Biochemist: The target is a putative bacterial nucleotidyltransferase, possibly just one domain: MKNIRGKIINKLKEIEDKKQVKILYAVESGSRGWGFESEDSDYDIRFIYAHPLDWYLSIENKKDVIELPIIDKLDISGWDIKKALKLFKNSNPPLYEWLKSPIIYLEEGEFAQRLRALMPKFYSPISSIHH

The starting binder is a nanobody: EVQLVESGGGLVQPGGSLRLSCAASGFIFELYIIAWYRQAPGKGRELVAGILDRTVTSYADSVKGRFTISRDNAKNTLYLQMNSLRPEDTAVYYCAANDVSELSGDDLKGYWGQGTLVTVSS

Modelled complex:
Amino acid sequence: MKNIRGKIINKLKEIEDKKQVKILYAVESGSRGWGFESEDSDYDIRFIYAHPLDWYLSIENKKDVIELPIIDKLDISGWDIKKALKLFKNSNPPLYEWLKSPIIYLEEGEFAQRLRALMPKFYSPISSIHH
Amino acid sequence: EVQLVESGGGLVQPGGSLRLSCAASGFIFELYIIAWYRQAPGKGRELVAGILDRTVTSYADSVKGRFTISRDNAKNTLYLQMNSLRPEDTAVYYCAANDVSELSGDDLKGYWGQGTLVTVSS
């Protein structure tokens, strides 16, 4: 339990090294329905990452998601910027929740700041009220 | 209406510097990867530099260490600082905005400027 933030950040840096990507934004996603701060629930780490820009300009764009097995109560997965931007334009509720998370593990550059500033232009009442 | 307008081109001696600007309007600049391309006479158009933000950039090998790409999202403006210019940098330089969310494997869907001429000559 102690130093869990450091363990999470180390895992994120391992992903950067092994997958050769840059993590732009990493946060705690909402906990499961218990809502407890010291609950036995998993940590849900969600991130947005970018490949080198040449990757996006190639004909071989393949995977837009990184997922790790759940180990030591850490549930880590992320979306590349192509998927993140598609979901952002469509007012995807999980992504909008990530952008407003009170717990940020990593934030590099201005990518997440730019998306947060743009949220009012893309907000969808249907997506936010969960009918 | 979508516009990308390049400026800052001109005639400069070898070893000199120029700063190109690209003013964007008519789309949400922040959501695009923005890039500079160039086309020399009789040659195809080539990528010079691209930028998502200050931590995610790309440069052609021929310009690394000499050119710096940057963007100012508040001003909807892209820049290219070109230092240590060489005669082979002579080209028309184009600003392009690429909608990453709409990228296909063989085609960039985006907007292009009209170009600004850079001539590096004694």

Numbering runs sequentially along each chain. What does the site look like?

Structural biologist: It's mostly helical. The target offers hydrophobic side chains, including Leu53, Tyr56, Leu57, Ile81, Leu85, Phe111, Leu118 and Phe122, alongside charged ones such as Lys82, Lys86, Lys89 and Arg114. All three binder CDR loops reach it. The structures and binding effects here may be plausible, but they're computed, not measured.

Biochemist: Binder Gly105, in CDR3, grazes target Ser58 and Ile59. What's the binding outcome of Gly105→Pro?

Structural biologist: No meaningful shift is predicted. Proline rests against target Glu60, so the loop seems to accept a rigid residue without profiting. Glycine stays.

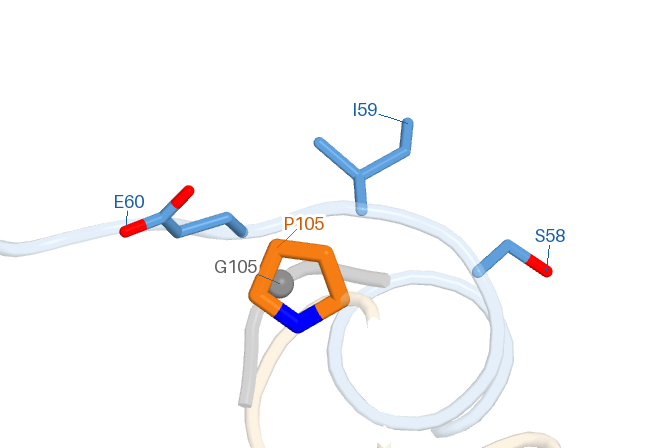
Gly105→Pro beside target Ser58, Ile59 and Glu60, with the old residue gray, the new one orange and target residues blue. Here and below, any dashes link polar atoms that lie close in one sampled model; the text follows the consensus of the predictions, so the two can differ.

Biochemist: Binder Asp99, also in CDR3, forms a salt bridge with target Lys89. What's the verdict on Asp99→Glu?

Structural biologist: Favourable: predicted binding improves. Glu99 keeps the bridge and binder Glu102 gains one to the same lysine, though binder Glu30 and Leu52 lose backbone hydrogen bonds to target Arg114. The extra methylene may let the charges pair more comfortably. This becomes the working design.

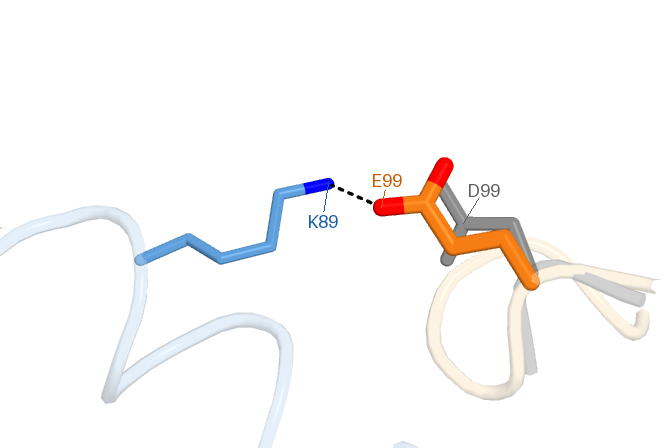
Asp99→Glu beside target Lys89.

Biochemist: Binder Ser101 sits against target Leu85 and Lys86 and hydrogen-bonds to Lys89. How would you describe the impact of Ser101→Ala?

Structural biologist: Negligible, the predictions suggest. Alanine keeps the packing without the hydrogen bond, so that bond appears dispensable. The working design retains serine.

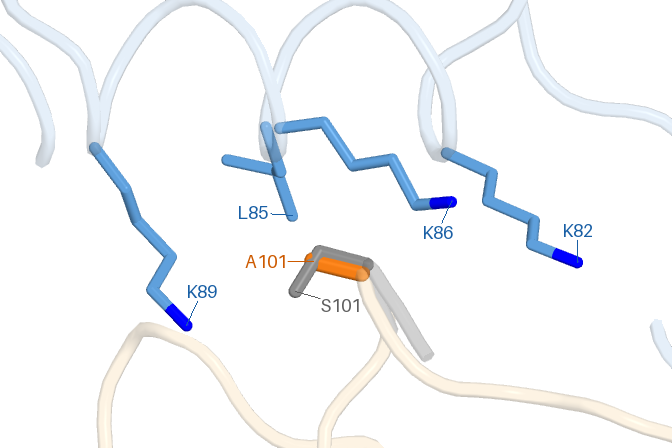
Ser101→Ala with target Leu85, Lys86 and Lys89.

Biochemist: Binder Ser104 only brushes target Lys82. Would Ser104→Thr strengthen the grip?

Structural biologist: No, modelled binding stays roughly where it is. Threonine is just as peripheral, which may be why. Binder Leu31 and Leu103 gain packing against target Lys89 and Lys82 respectively, without evident benefit. Serine stays.

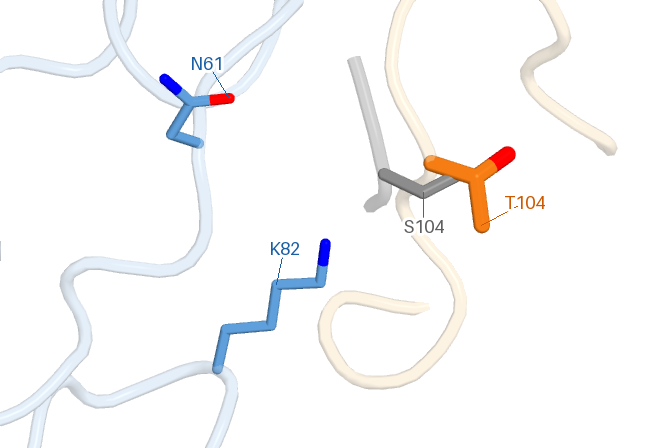
Ser104→Thr near target Asn61 and Lys82.

Biochemist: Binder Ser58, in CDR2, touches target Leu53 and hydrogen-bonds to Asp54, while binder Ser101 meets target Leu85, Lys86 and Lys89. I need something at least as good as the working design. Does Ser58→Ala + Ser101→Asn clear that bar?

Structural biologist: No, it's predicted to fall short, and no reliable bound arrangement emerges. Losing the hydroxyl at 58 or crowding position 101 could be responsible, but this variant can't separate them.

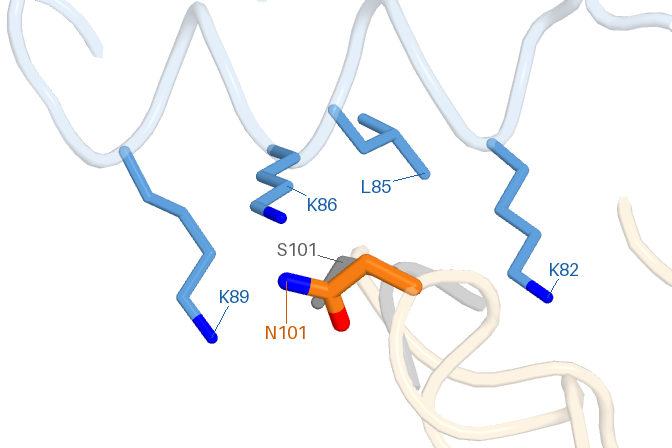
Ser101→Asn with target Leu85, Lys86 and Lys89.

Biochemist: Binder Leu31, in CDR1, lies against target Leu118 and Phe122. Binder Leu103 contacts target Tyr56 and makes a backbone hydrogen bond to Lys82. What's the outcome of Leu31→Tyr + Leu103→Ile?

Structural biologist: A reduction in expected binding. The placement is too uncertain to read contacts from. Tyrosine's bulk or isoleucine's branching near the backbone might fit poorly. Both leucines stay.

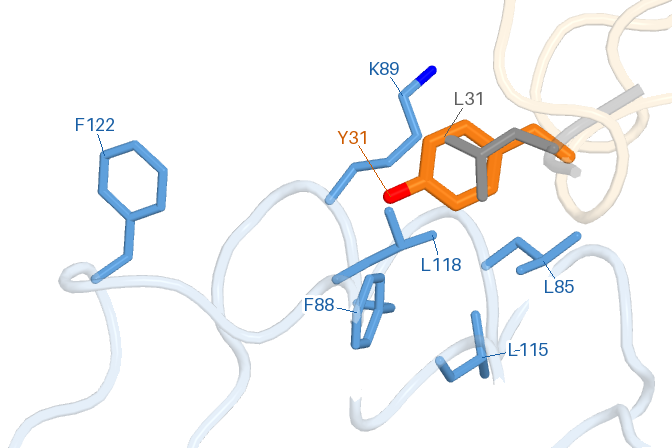
Leu31→Tyr among target Leu85, Phe88, Leu118 and Phe122.

Biochemist: In the working design's CDR2, Arg54 skims target Gly109, and binder Thr55 lightly touches target Lys22, Leu24, Glu108 and Gly109. What's the verdict on Arg54→Leu + Thr55→Gln?

Structural biologist: Favourable, with stronger computed binding. Gln55 settles against target Glu108, Leu54 finds no consistent partner, and binder Leu31 loses target Leu118. Glutamine's reach may help, as might removing a positive charge near target Arg114. Both mutations enter the working design.

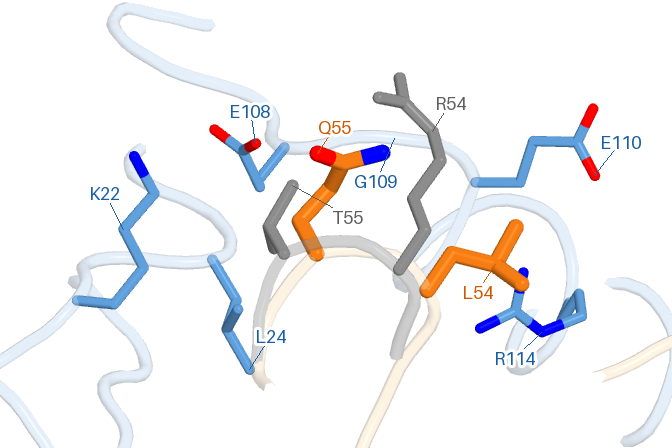
Arg54→Leu + Thr55→Gln near target Glu108, Gly109, Glu110 and Arg114.

Biochemist: Binder Glu99 pairs with target Lys89, and binder Val100 nestles against target Ile81, Lys82 and Leu85. How would you describe the impact of Glu99→Gln + Val100→Ile?

Structural biologist: Negative, by prediction. Neutral Gln99 hardly reaches the lysine, and Ile100 keeps target Lys82 and Leu85 but loses Ile81. The missing salt bridge and the altered packing are both plausible costs, so neither mutation is kept.

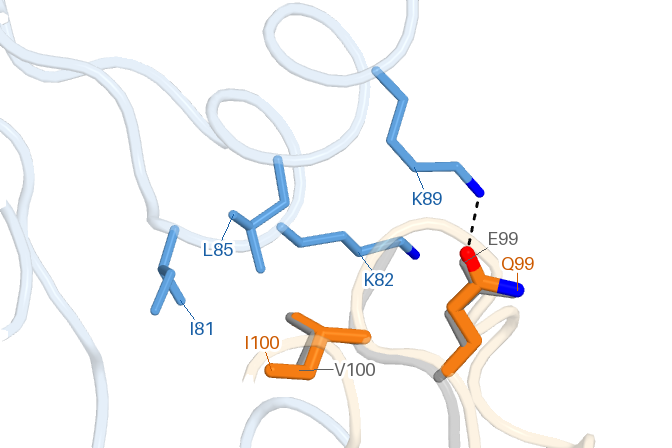
Glu99→Gln + Val100→Ile with target Ile81, Lys82, Leu85 and Lys89.

Biochemist: Binder Leu31 now leans on target Phe122, and binder Val100 still meets target Ile81, Lys82 and Leu85. Would Leu31→Ile + Val100→Tyr strengthen the grip?

Structural biologist: No, it's predicted to weaken the grip greatly. The binder can't be placed with confidence. An aromatic ring may be too large for valine's space, though position 31 could contribute too.

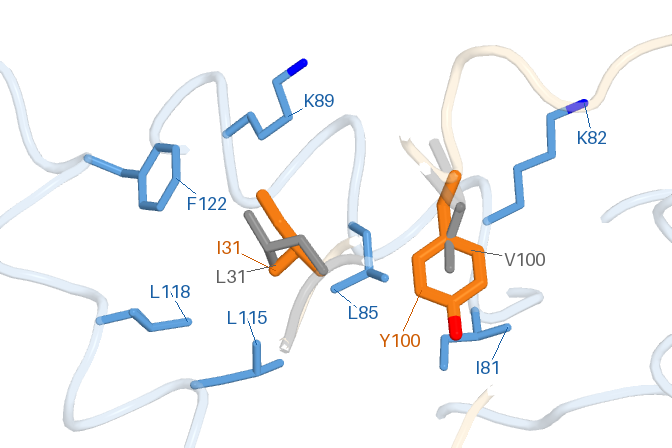
Leu31→Ile + Val100→Tyr with target Ile81, Lys82, Leu85 and Phe122.

Biochemist: Take Leu31→Ile alone, changing the binder residue that meets target Phe122. Does that variant at least match the working design?

Structural biologist: No, its modelled binding falls short. Ile31 contacts target Leu85 instead, and binder Val100 loses target Ile81, although binder Asp53 gains a backbone hydrogen bond to target Arg114. Shape seems to matter even between isomers. The milder loss also suggests that Tyr100 adds its own penalty in the paired variant.

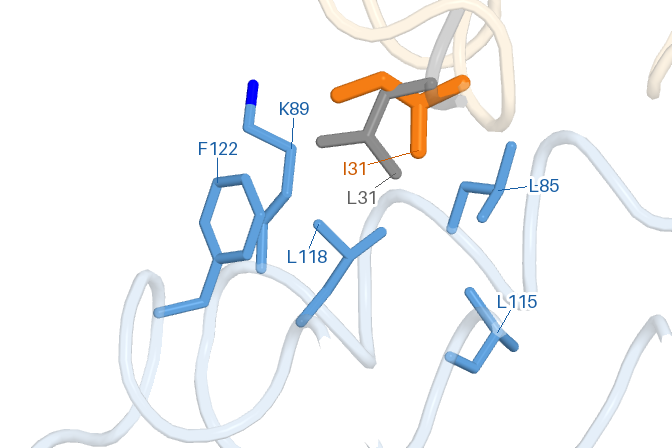
Leu31→Ile among target Leu85, Leu118 and Phe122.

Biochemist: And what's the outcome of Leu31→Gly, at that same contact with target Phe122?

Structural biologist: A large predicted reduction, with no trustworthy binding geometry. Glycine removes the hydrophobic side chain and may loosen CDR1. Leu31 stays.

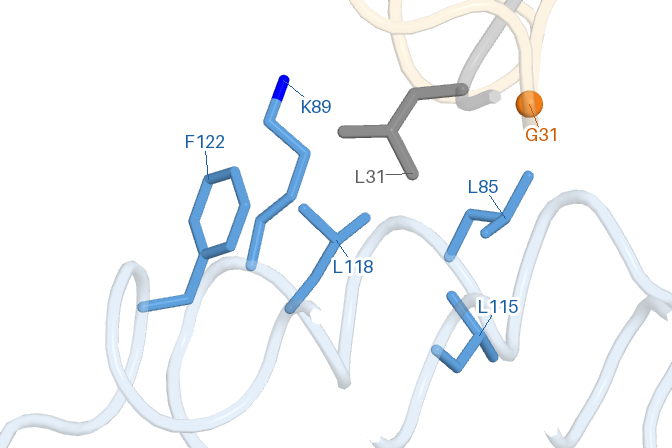
Leu31→Gly among target Leu85, Leu118 and Phe122.

Biochemist: Binder Ile28, in CDR1, covers target Leu118, Lys121 and Phe122. Binder Leu52, in CDR2, touches target Ile81. How would you describe the impact of Ile28→Leu + Leu52→Thr?

Structural biologist: Strongly negative, according to the predictions, and the new contacts can't be assigned reliably. Reshaping one hydrophobic contact or making the other smaller and more polar could each hurt. The working design is unchanged.

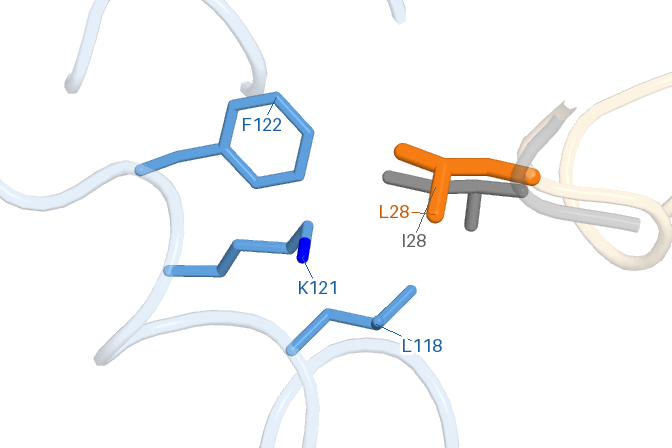
Ile28→Leu, overlaid on the working design's pose, with target Leu118, Lys121 and Phe122.

Biochemist: Binder Asp53 forms a salt bridge with target Arg114, and binder Gln55 rests on target Glu108. Would Asp53→Thr + Gln55→Val strengthen the grip?

Structural biologist: Yes, predicted binding strengthens greatly. Thr53 gives up the bridge and brushes target Ile81, Leu85 and Phe111, while Val55 contacts target Glu108 and Phe111. Binder Leu52 gains target Leu53 and Tyr56, and binder Glu30 gains target Leu118, though binder Val56 loses target Ala50. A less polar CDR2 probably suits this hydrophobic surface, where burying a carboxylate would be costly. The mutations share the credit and join the working design.

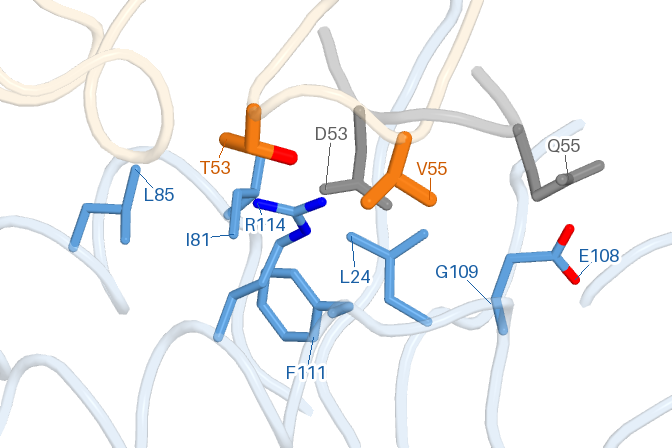
Asp53→Thr + Gln55→Val with target Ile81, Leu85, Glu108, Phe111 and Arg114.

Biochemist: Binder Ser101 still meets target Leu85, Lys86 and Lys89. Binder Leu103 packs against target Tyr56 and Lys82, with a backbone hydrogen bond to the latter. Is Ser101→Gly + Leu103→Trp at least as good as the working design?

Structural biologist: No, it's expected to fall far short. Gly101 only grazes target Lys82 and Lys86. Trp103 keeps the backbone bond and contacts target Tyr56 and Leu57, while binder Asp107 loses its contact with that leucine. Glycine may sacrifice packing and tryptophan may crowd its neighbours. Neither is carried forward.

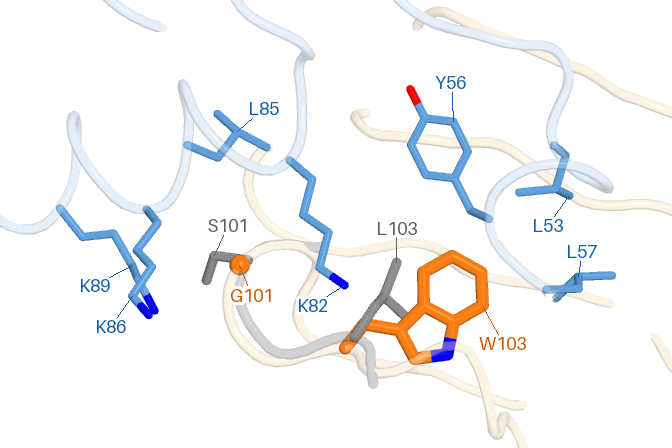
Ser101→Gly + Leu103→Trp with target Tyr56, Leu57, Lys82, Leu85 and Lys86.

Biochemist: Binder Ser58 touches target Leu53, and binder Ser101 has those same three partners. What's the outcome of Ser58→Lys + Ser101→Ala?

Structural biologist: A reduction in computed binding. Lys58 keeps target Leu53 and forms a salt bridge with Asp54, and Ala101 again loses only its hydrogen bond. However, binder Ile28, Leu47 and Leu52 lose target Lys121, Leu57 and Leu53 respectively. Since Ser101→Ala is neutral in an earlier background, I suspect the long lysine disturbs the packing.

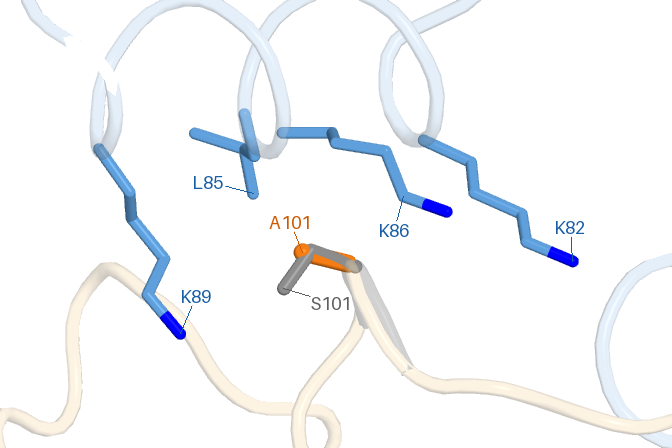
Ser101→Ala with target Lys82, Leu85, Lys86 and Lys89.

Biochemist: Which design is best overall?

Structural biologist: The one carrying Asp53→Thr + Arg54→Leu + Thr55→Val + Asp99→Glu relative to the start. It's predicted to bind far better, with moderate confidence in the interface. Its sequence is: EVQLVESGGGLVQPGGSLRLSCAASGFIFELYIIAWYRQAPGKGRELVAGILTLVVTSYADSVKGRFTISRDNAKNTLYLQMNSLRPEDTAVYYCAANEVSELSGDDLKGYWGQGTLVTVSS

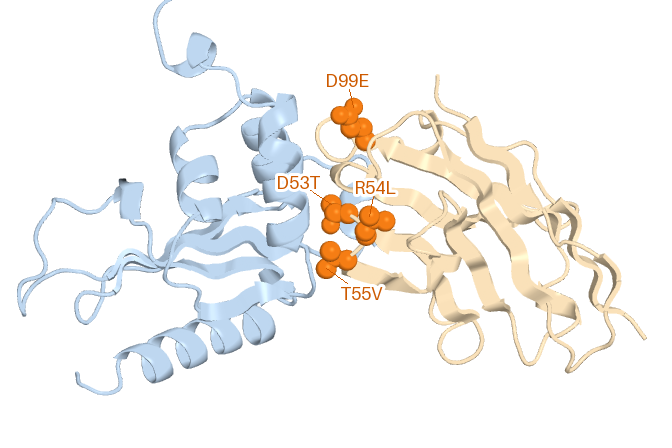
The final complex, with the target pale blue, the binder pale orange and side chains that differ from the start as orange spheres.

Biochemist: So what does this target want from a binder?

Structural biologist: The predictions favour well-fitted aliphatic side chains, plus acids beside target Lys89. In CDR1, binder Ile28 and Leu31 cover target Phe122, and leucine fares best of the residues tried at 31. In CDR2, they favour binder Leu52 against target Leu53, Tyr56 and Ile81, uncharged binder Thr53, Leu54 and Val55 around target Phe111 and Arg114, and serine at 58.

In CDR3, binder Glu99 and Glu102 pair with target Lys89, binder Val100 and a small serine or alanine at 101 fit against target Leu85, and binder Leu103 meets target Tyr56 and Lys82. The predictions disfavour variants with glycine at binder 31 or 101, or aromatics at 31, 100 or 103, though most of that evidence comes from paired mutations. They also argue against gaining a salt bridge at the expense of hydrophobic packing.